DUF1801 Domain Binder: Worked Problems in Interface Design

The target is a DUF1801 domain-containing protein from Archaea, with this sequence: MLRRLRRTIQAAAPDAEEVLSYGMPAFRQRRILVYFAAFKDHCSLFVGSAGVRRQFSAELGPFMTGKGTARFTPDRPLPARLVTRIVKARVAEIAVRRAT

The starting binder is a nanobody, numbered here sequentially along its chain: QVQLQESGGGLVQAGGSLRLSCTASGRISSDFPMGWFRQAPGKEREFVATVMWILGRTDYADSVKGRFTISRDNAKNTVYLQMNSLKPEDTAVYYCAAHDDDSDLRGNDADYWGQGTQVTVSS

Modelled complex:
Amino acid sequence: MLRRLRRTIQAAAPDAEEVLSYGMPAFRQRRILVYFAAFKDHCSLFVGSAGVRRQFSAELGPFMTGKGTARFTPDRPLPARLVTRIVKARVAEIAVRRAT
Amino acid sequence: QVQLQESGGGLVQAGGSLRLSCTASGRISSDFPMGWFRQAPGKEREFVATVMWILGRTDYADSVKGRFTISRDNAKNTVYLQMNSLKPEDTAVYYCAAHDDDSDLRGNDADYWGQGTQVTVSS
């Protein structure tokens, strides 16, 4: 499950580096793009920006918990296109911050 | 828009303890990661500790792990740094820092910084 997620994120943000942050795997391109983790019965993804989480709230809604974390399983995966769009939006958000 | 105010610095003997506080005011979300950095004379500012309360996670520099504890009071928008077993090497100006996104607070790229509070540990 996470192998496919990693491939999707790496394709969307080829300059990003996988790191360990707060004891969780994450991808960073200057700032954290997303955190992700595997648990016994699901996986989780947490976007590093409330603004990006709001931008995609309608599409994330079926996966969201009350803490802004998206949960998914092999039977109900996060769509790869959605993950790609989220990661690219976060990369763009970080780039604007640097420009100012 | 956001102000960070540190307090609690001072002079303490080696082996002693000190508790720093940092209160955030202005238009900051209570969800933002907050943390502490420090800068000794002639050195670069270095990461000490951070808390991301939306996920309930903390992180520490290796040099302080087991001796320092970061905690927070969301009702007061305040983070605390409990510093125990202090060493002369801990002497520095301690800065409160915050991001306005959910990135980790590790580099010198924090969005907001406090003025700093001096901690001096005598031998």

Every structure and every outcome below is computed by a model, and none has been tested at the bench.

1. Problem. The trial combines M52I, H99Q and D101E. In CDR2, the binder's M52 packs against the target's Y22 and Y35. In CDR3, H99 hydrogen-bonds to the target's R31 and stacks against it, while D101 forms salt bridges with the target's R31, R90 and R97. Judge the M52I/H99Q/D101E variant: does predicted binding to the target drop? Solution. Yes, it drops, and the starting design remains the current lead. The model cannot settle on a pose, so there are no new contacts to read. D101E keeps the negative charge but lengthens the side chain, which may suit a crowded spot poorly. The three mutations cannot be separated.

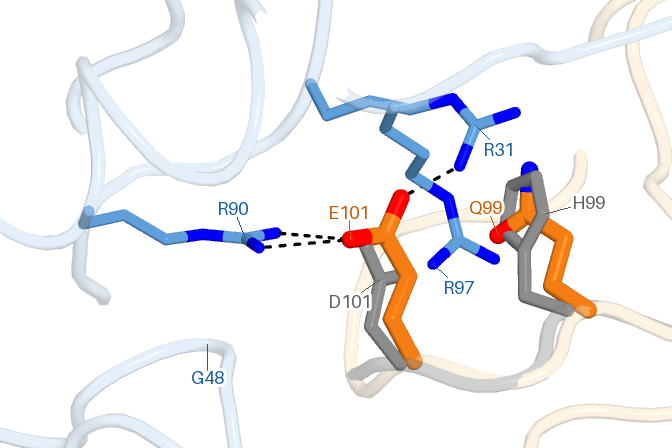
Close-up of D101E and H99Q, with the old side chains in gray, the new ones in orange and the target's R31, G48, R90 and R97 in blue. In every panel, a dashed line is a polar contact in that particular model; the text goes by what most predictions agree on, which may be fewer bonds.

2. Problem. Three CDR3 mutations come together: D102N, D104L and R106E. D102 has a salt bridge with the target's R53, backbone hydrogen bonds to Y35 and G48, and packing on F46 and G48. D104 bridges the target's R28, hydrogen-bonds to S21 and Y35, and packs on S21, Y22 and I32. R106 makes no steady contact. D102N/D104L/R106E: keep or toss, on predicted binding? Solution. Toss; binding is predicted to worsen, and the current lead stays. Again the model offers no pose it trusts. D104L gives up the charge that faced R28, a plausible cost, though the other two mutations may share the blame.

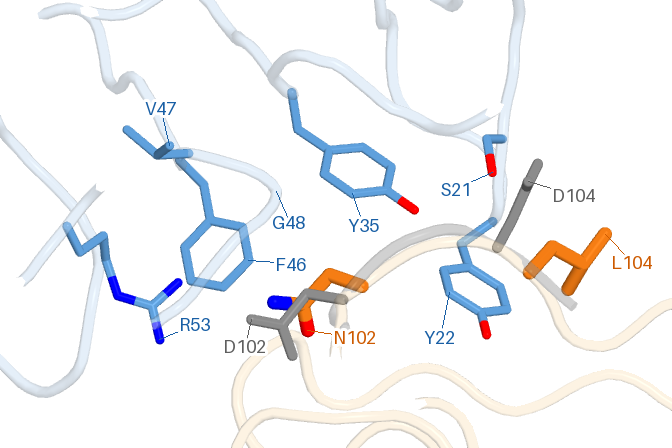
Close-up of D102N and D104L with the target's S21, Y22, Y35, F46, V47, G48 and R53.

3. Problem. R57I falls in CDR2, D100Q and D102Q in CDR3. The side chain of R57 hydrogen-bonds to the backbone of the target's Y22 and packs on Y22 and M24. D100 forms a salt bridge with the target's R97. D102 holds R53, Y35, F46 and G48 as before. Does predicted binding survive R57I/D100Q/D102Q intact? Solution. No, it is expected to weaken, and the lead is unchanged. The new side chains have no reliable placement. Isoleucine cannot make the hydrogen bond that R57 made, which may be part of the loss, but nothing here isolates it.

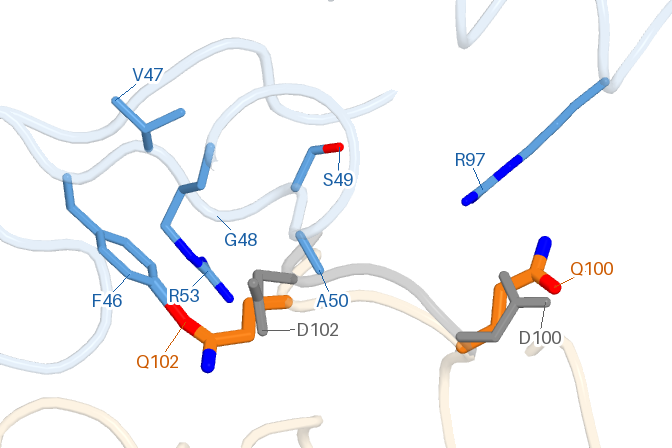
Close-up of D102Q and D100Q with the target's F46, V47, G48, S49, A50, R53 and R97.

4. Problem. The trial takes P33S in CDR1, I54F in CDR2 and D102S in CDR3. P33 only grazes the target's Y22, I54 packs on F46, and D102 has the contacts already described. Hey, P33S/I54F/D102S: good idea or bad idea for predicted binding? Solution. Good idea; affinity is predicted to rise, and this variant becomes the current lead. F54 covers the target's F46 and now K67 too. S102 loses the salt bridge with R53 but keeps its backbone hydrogen bonds and its packing, while the binder's unchanged D31 picks up a salt bridge with R53. S33 touches Y22 as lightly as P33 did. Phenylalanine's larger aromatic surface may help, though the gain belongs to the set.

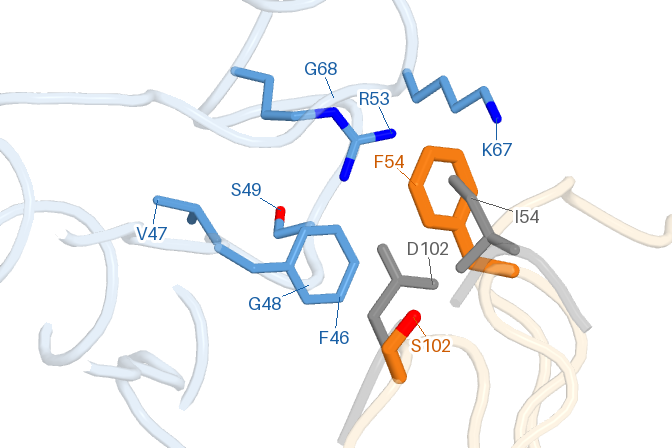
Close-up of D102S and I54F with the target's F46, V47, G48, S49, R53, K67 and G68.

5. Problem. Here D31T in CDR1 joins H99N in CDR3. D31 bridges the target's R53, hydrogen-bonds through its side chain to the backbone of A50, and packs on G48 and S49. H99 hydrogen-bonds to the target's R31 and packs on it. I would be grateful to learn whether the D31T/H99N variant is expected to keep, gain or lose binding to the target. Solution. It is likely to gain binding, and it becomes the current lead. T31 packs on the target's G48 and A50, and N99 keeps the hydrogen bond to R31. The binder's F54 now also packs on R53. Asparagine is smaller than histidine yet still polar, which may be why that bond survives. The contacts do not explain why losing D31's salt bridge should do no harm.

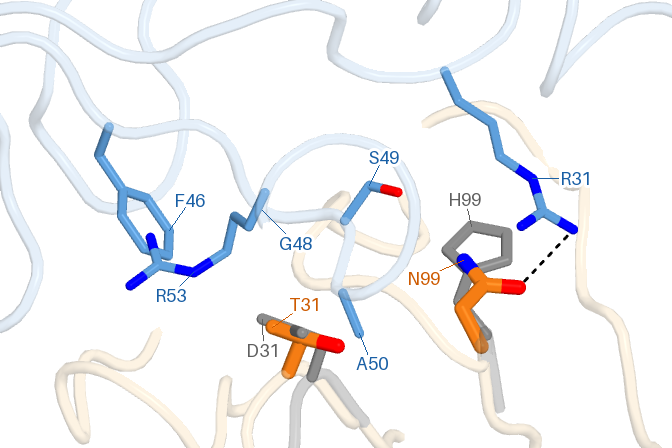
Close-up of D31T and H99N with the target's R31, F46, G48, S49, A50 and R53.

6. Problem. Two CDR3 residues become glycine: S102G and D111G. S102 makes backbone hydrogen bonds to the target's Y35 and G48 and packs on F46 and G48. D111 forms salt bridges with the target's R31 and R97. Judge the S102G/D111G variant: does predicted binding drop? Solution. Yes, it drops sharply, and the current lead stands. G102 retains only the backbone hydrogen bond to Y35, and G111 merely brushes R31. Glycine brings no charge to the two arginines D111 had held, a likely cost, though the S102G change is tangled up with it.

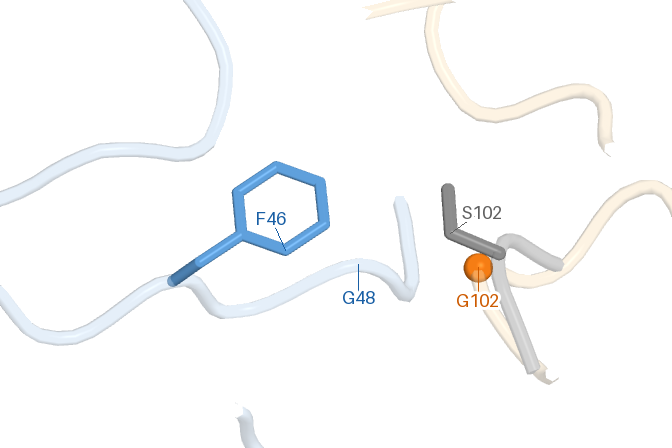
Close-up of S102G with the target's F46 and G48.

7. Problem. The mutations are L55T in CDR2 and D100G in CDR3. L55 packs on the target's M24 and F46, while D100 makes only light contact with R97. L55T/D100G: keep or toss, on predicted binding? Solution. Toss; binding is predicted to worsen, and the lead is retained. Neither T55 nor G100 has a steady contact with the target. Several new hydrogen bonds to the target's Y22, from S33, V51 and M52, do not make up for it. Threonine is smaller and more polar than leucine, so it probably serves the greasy M24 and F46 less well.

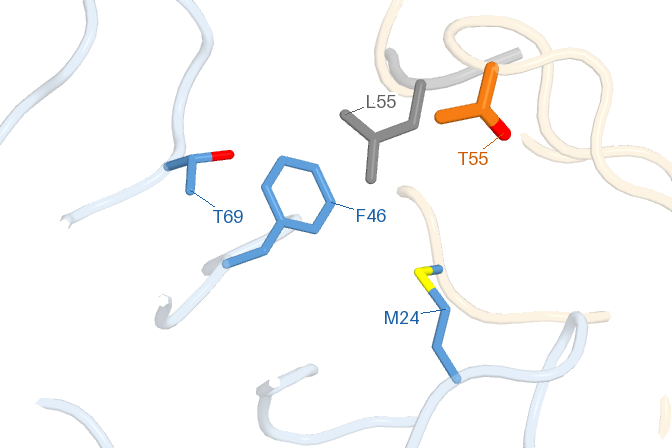
Close-up of L55T with the target's M24, F46 and T69.

8. Problem. L55I and R57G fall in CDR2, D104Y in CDR3. L55 packs on the target's M24 and F46, and R57 holds Y22 and M24. D104 hydrogen-bonds to S21, bridges R28 and packs on Y22. Does predicted binding survive L55I/R57G/D104Y intact? Solution. No, it is expected to weaken greatly, and the current lead is kept. The model gives no dependable position for the new residues. R57G removes an entire side chain that had both packed and hydrogen-bonded, a probable contributor among the three.

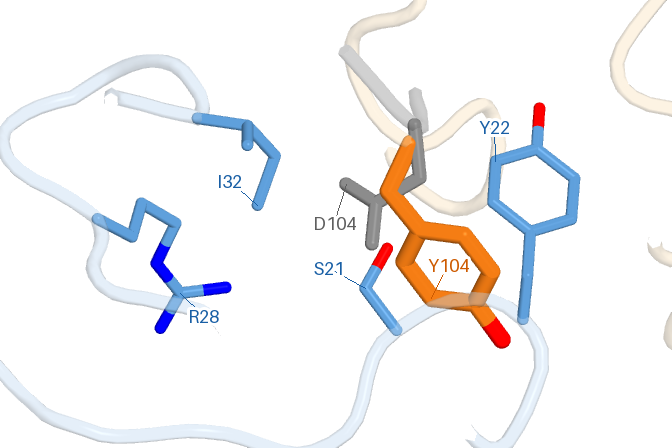
Close-up of D104Y with the target's S21, Y22, R28 and I32.

9. Problem. L55I in CDR2 is paired with D101N in CDR3. L55 packs on the target's M24 and F46. D101 forms salt bridges with the target's R31, R90 and R97 and packs on R90. Hey, L55I/D101N: good idea or bad idea for predicted binding? Solution. Bad idea; binding is predicted to fall a long way, and the lead does not change. No trustworthy pose emerges. Asparagine is close to aspartate in size but uncharged, so it cannot form those salt bridges, which may account for much of the loss. L55I could also contribute.

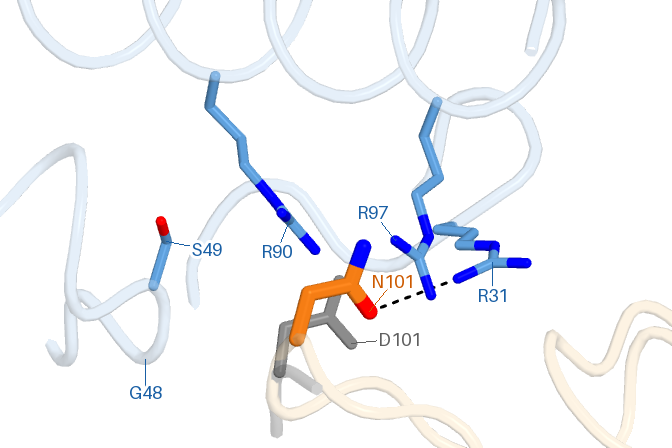
Close-up of D101N with the target's R31, G48, S49, R90 and R97.

10. Problem. Both mutations, D104I and D111Q, are in CDR3. D104 hydrogen-bonds to the target's S21, bridges R28 and packs on Y22. D111 bridges R31 and R97. I would be grateful to learn whether the D104I/D111Q variant is expected to keep, gain or lose binding to the target. Solution. It is likely to lose binding, so the current lead stays. I104 still packs on the target's Y22, and Q111 rests against R31. Both replacements are uncharged, so the salt bridges to R28, R31 and R97 disappear, a reasonable explanation for the pair but not for either one alone.

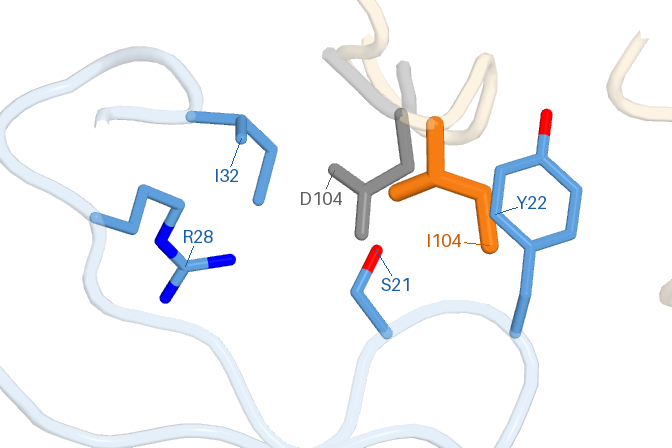
Close-up of D104I with the target's S21, Y22, R28 and I32.

11. Problem. F54L in CDR2 accompanies D100R in CDR3. F54 packs on the target's F46, R53 and G68, and D100 lightly meets R97. Judge the F54L/D100R variant: does predicted binding drop? Solution. Yes, it drops, and the lead holds. L54 packs on the target's F46 and K67 but loses R53 and G68. R100 only skims R98 and T100, and the binder's D111 loses its salt bridge with R97. Placing a positive charge beside the target's arginines probably causes repulsion, though F54L may matter as well.

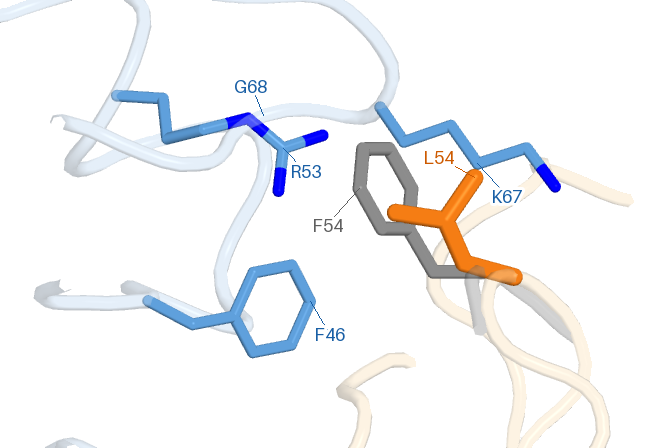
Close-up of F54L with the target's F46, R53, K67 and G68.

12. Problem. The trial joins W53F in CDR2 with D100E and G107T in CDR3. W53 and G107 have no steady contact with the target, and D100 barely reaches R97. W53F/D100E/G107T: keep or toss, on predicted binding? Solution. Keep; binding is predicted to improve, and this is now the current lead. E100 forms a salt bridge with the target's R97. F53 still touches nothing steadily, and T107 just brushes R28. D104 gives up its salt bridge with R28. Glutamate carries the same charge on a longer side chain, which may let it reach R97, although the three mutations were not tried apart.

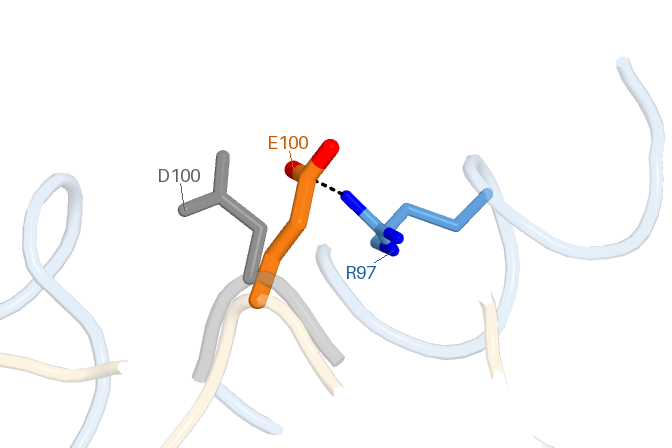
Close-up of D100E with the target's R97.

13. Problem. The neighboring CDR3 mutations are E100G and D101I. E100 forms a salt bridge with the target's R97. D101 bridges R31 and R90 and packs on R90. Does predicted binding survive E100G/D101I intact? Solution. No, it is expected to weaken severely, and the lead remains. The model finds no convincing pose. The pair removes two negative charges that faced arginines, the likeliest reason for the fall, without showing which counts more.

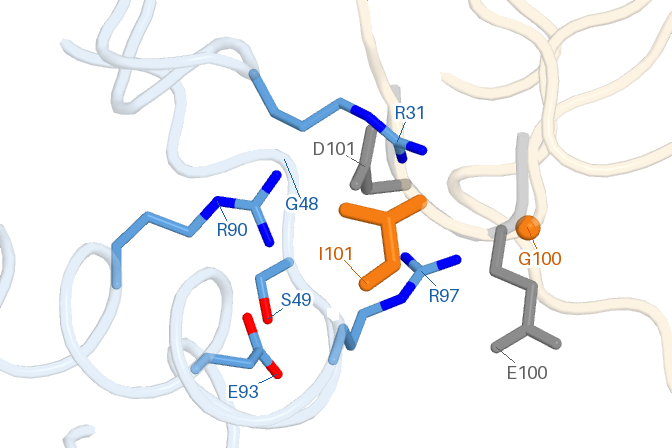
Close-up of D101I and E100G with the target's R31, G48, S49, R90, E93 and R97.

14. Problem. S33N is in CDR1, D101E and S103G in CDR3. S33 hydrogen-bonds to the target's Y22. D101 bridges R31 and R90. S103 packs on R31 and I32, and its side chain hydrogen-bonds to the backbone of I32. Hey, S33N/D101E/S103G: good idea or bad idea for predicted binding? Solution. Bad idea; binding is predicted to drop heavily, and the current lead is untouched. N33 hardly meets Y22. E101 bridges the target's R90 and R97 but no longer R31, and it sits close to E93. G103 makes a backbone hydrogen bond to Y22 instead. The like charges of E101 and E93 may repel, one possible cost among several.

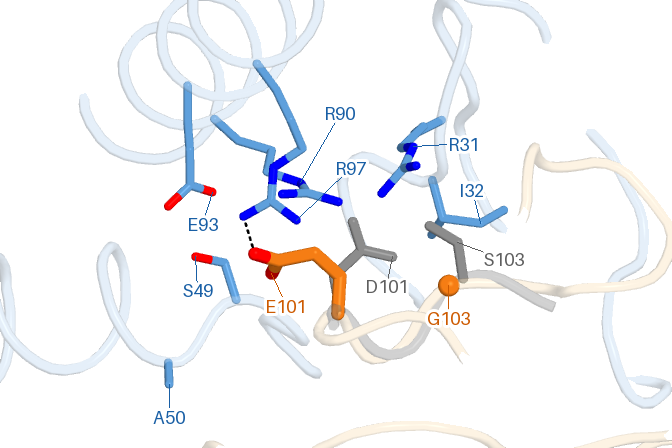
Close-up of D101E and S103G with the target's R31, I32, S49, A50, R90, E93 and R97.

15. Problem. T31D in CDR1 restores the starting residue, and F54L in CDR2 comes with it. T31 packs on the target's G48 and A50; F54 packs on F46, R53 and G68. I would be grateful to learn whether the T31D/F54L variant is expected to keep, gain or lose binding to the target. Solution. It is likely to lose binding, and the lead is not replaced. D31 regains its salt bridge with the target's R53 and its hydrogen bond to the backbone of A50, while L54 packs on F46 and K67. The extra polar contacts at position 31 evidently do not rescue the pair. Leucine's smaller, non-aromatic side chain may be the weaker fit here.

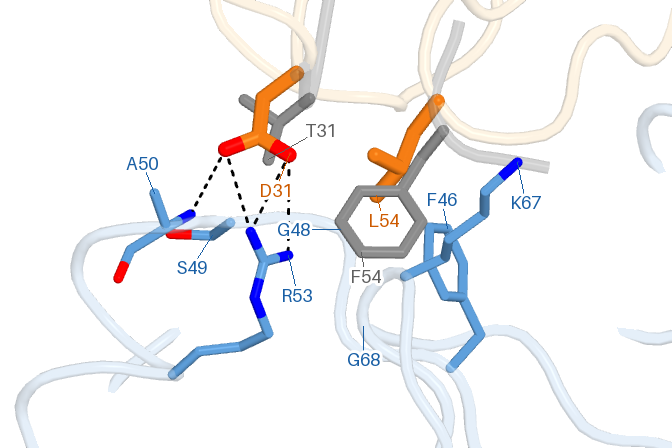
Close-up of T31D and F54L with the target's F46, G48, S49, A50, R53, K67 and G68.

16. Problem. Three CDR3 mutations are combined: E100Q, S103M and D104Y. E100 bridges the target's R97. S103 packs on R31 and I32 and hydrogen-bonds to the backbone of I32. D104 hydrogen-bonds to S21 and packs on Y22. Judge the E100Q/S103M/D104Y variant: does predicted binding drop? Solution. Yes, it drops by a large margin, and the current lead persists. The changed loop is not modelled with any certainty. Glutamine has no charge to offer R97, and that may be one of several losses.

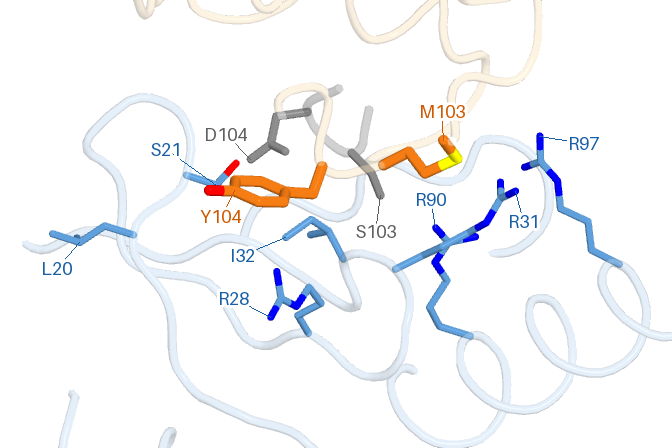
Close-up of S103M and D104Y with the target's L20, S21, R28, R31, I32, R90 and R97.

17. Problem. F32I in CDR1 is matched with D104P in CDR3. The binder's F32 has no steady contact with the target. D104 hydrogen-bonds to the target's S21 and packs on Y22. F32I/D104P: keep or toss, on predicted binding? Solution. Keep; binding is predicted to improve, and this variant becomes the current lead. P104 still packs on the target's Y22 but loses the hydrogen bond to S21, and the binder's I32 touches nothing steadily. The contacts alone do not explain the gain. Proline is rigid and may steady the loop, but F32I could equally be involved.

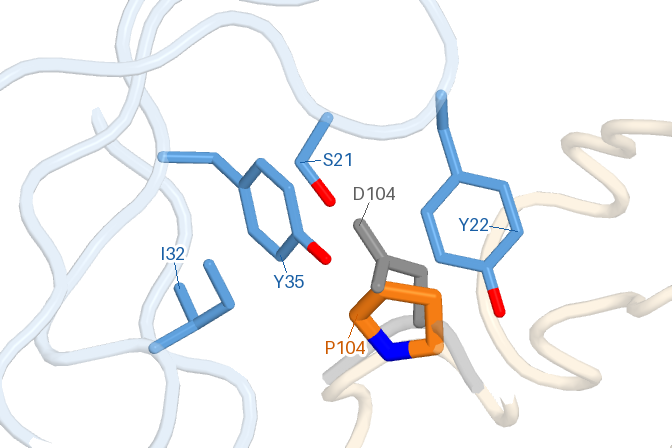
Close-up of D104P with the target's S21, Y22, I32 and Y35.

18. Problem. The mutations are V51D in CDR2 and P104I in CDR3. V51 makes slight contact with the target's Y22, and P104 packs on that same tyrosine. Does predicted binding survive V51D/P104I intact? Solution. No, it is expected to weaken drastically, and the current lead is kept. The model places neither new residue with confidence. V51D puts a charge where a greasy side chain had been, a possible cost, but P104I cannot be ruled out.

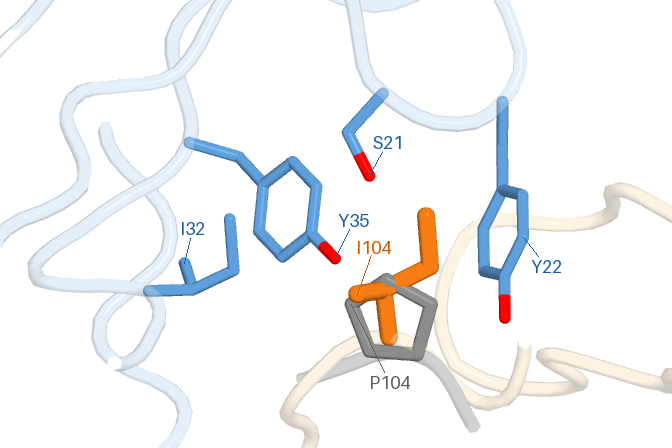
Close-up of P104I with the target's S21, Y22, I32 and Y35.

The best design overall is therefore the F32I/D104P variant. It differs from the start by D31T, F32I, P33S, W53F, I54F, H99N, D100E, D102S, D104P and G107T, and it is predicted to bind far better. Its sequence is: QVQLQESGGGLVQAGGSLRLSCTASGRISSTISMGWFRQAPGKEREFVATVMFFLGRTDYADSVKGRFTISRDNAKNTVYLQMNSLKPEDTAVYYCAANEDSSPLRTNDADYWGQGTQVTVSS

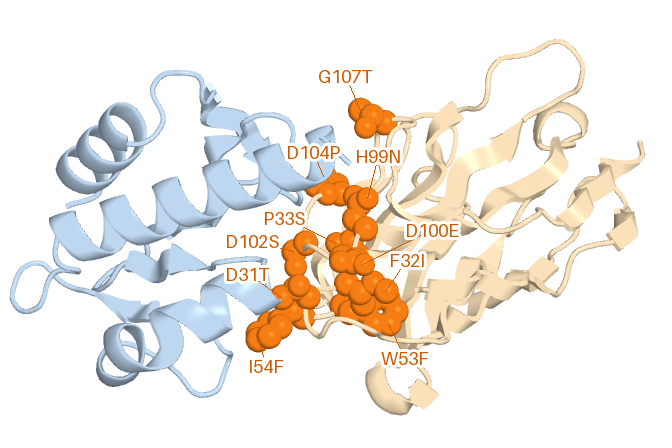
The whole final complex, with the target in pale blue, the binder in pale orange and the side chains that differ from the start as orange spheres.

What does this target want from a binder? The predictions favor two kinds of chemistry. Against the target's arginines, CDR3 should present negative charge: D101 for R31 and R90, E100 for R97, and D111 for R31 and R97. Every replacement tried at 101 and 111 came with a predicted loss, even the charge-keeping D101E. At 100, glycine, glutamine and arginine all appeared in losing sets. Against Y22, M24, Y35 and F46, CDR2 should offer greasy or aromatic bulk: M52, F54 and L55, with R57 adding a hydrogen bond to the backbone of Y22.

Charge is not needed everywhere. Small T31 and S102 sit in the best design where aspartates began, N99 serves R31, and S103 meets R31 and I32. At 104, proline is favored over the leucine, isoleucine and tyrosine tried. The predictions advise against positive charge near the arginines, extra length at 101 close to E93, and trimming R57 or L55. Since every trial changed at least two residues, these are leanings for each position, not proofs.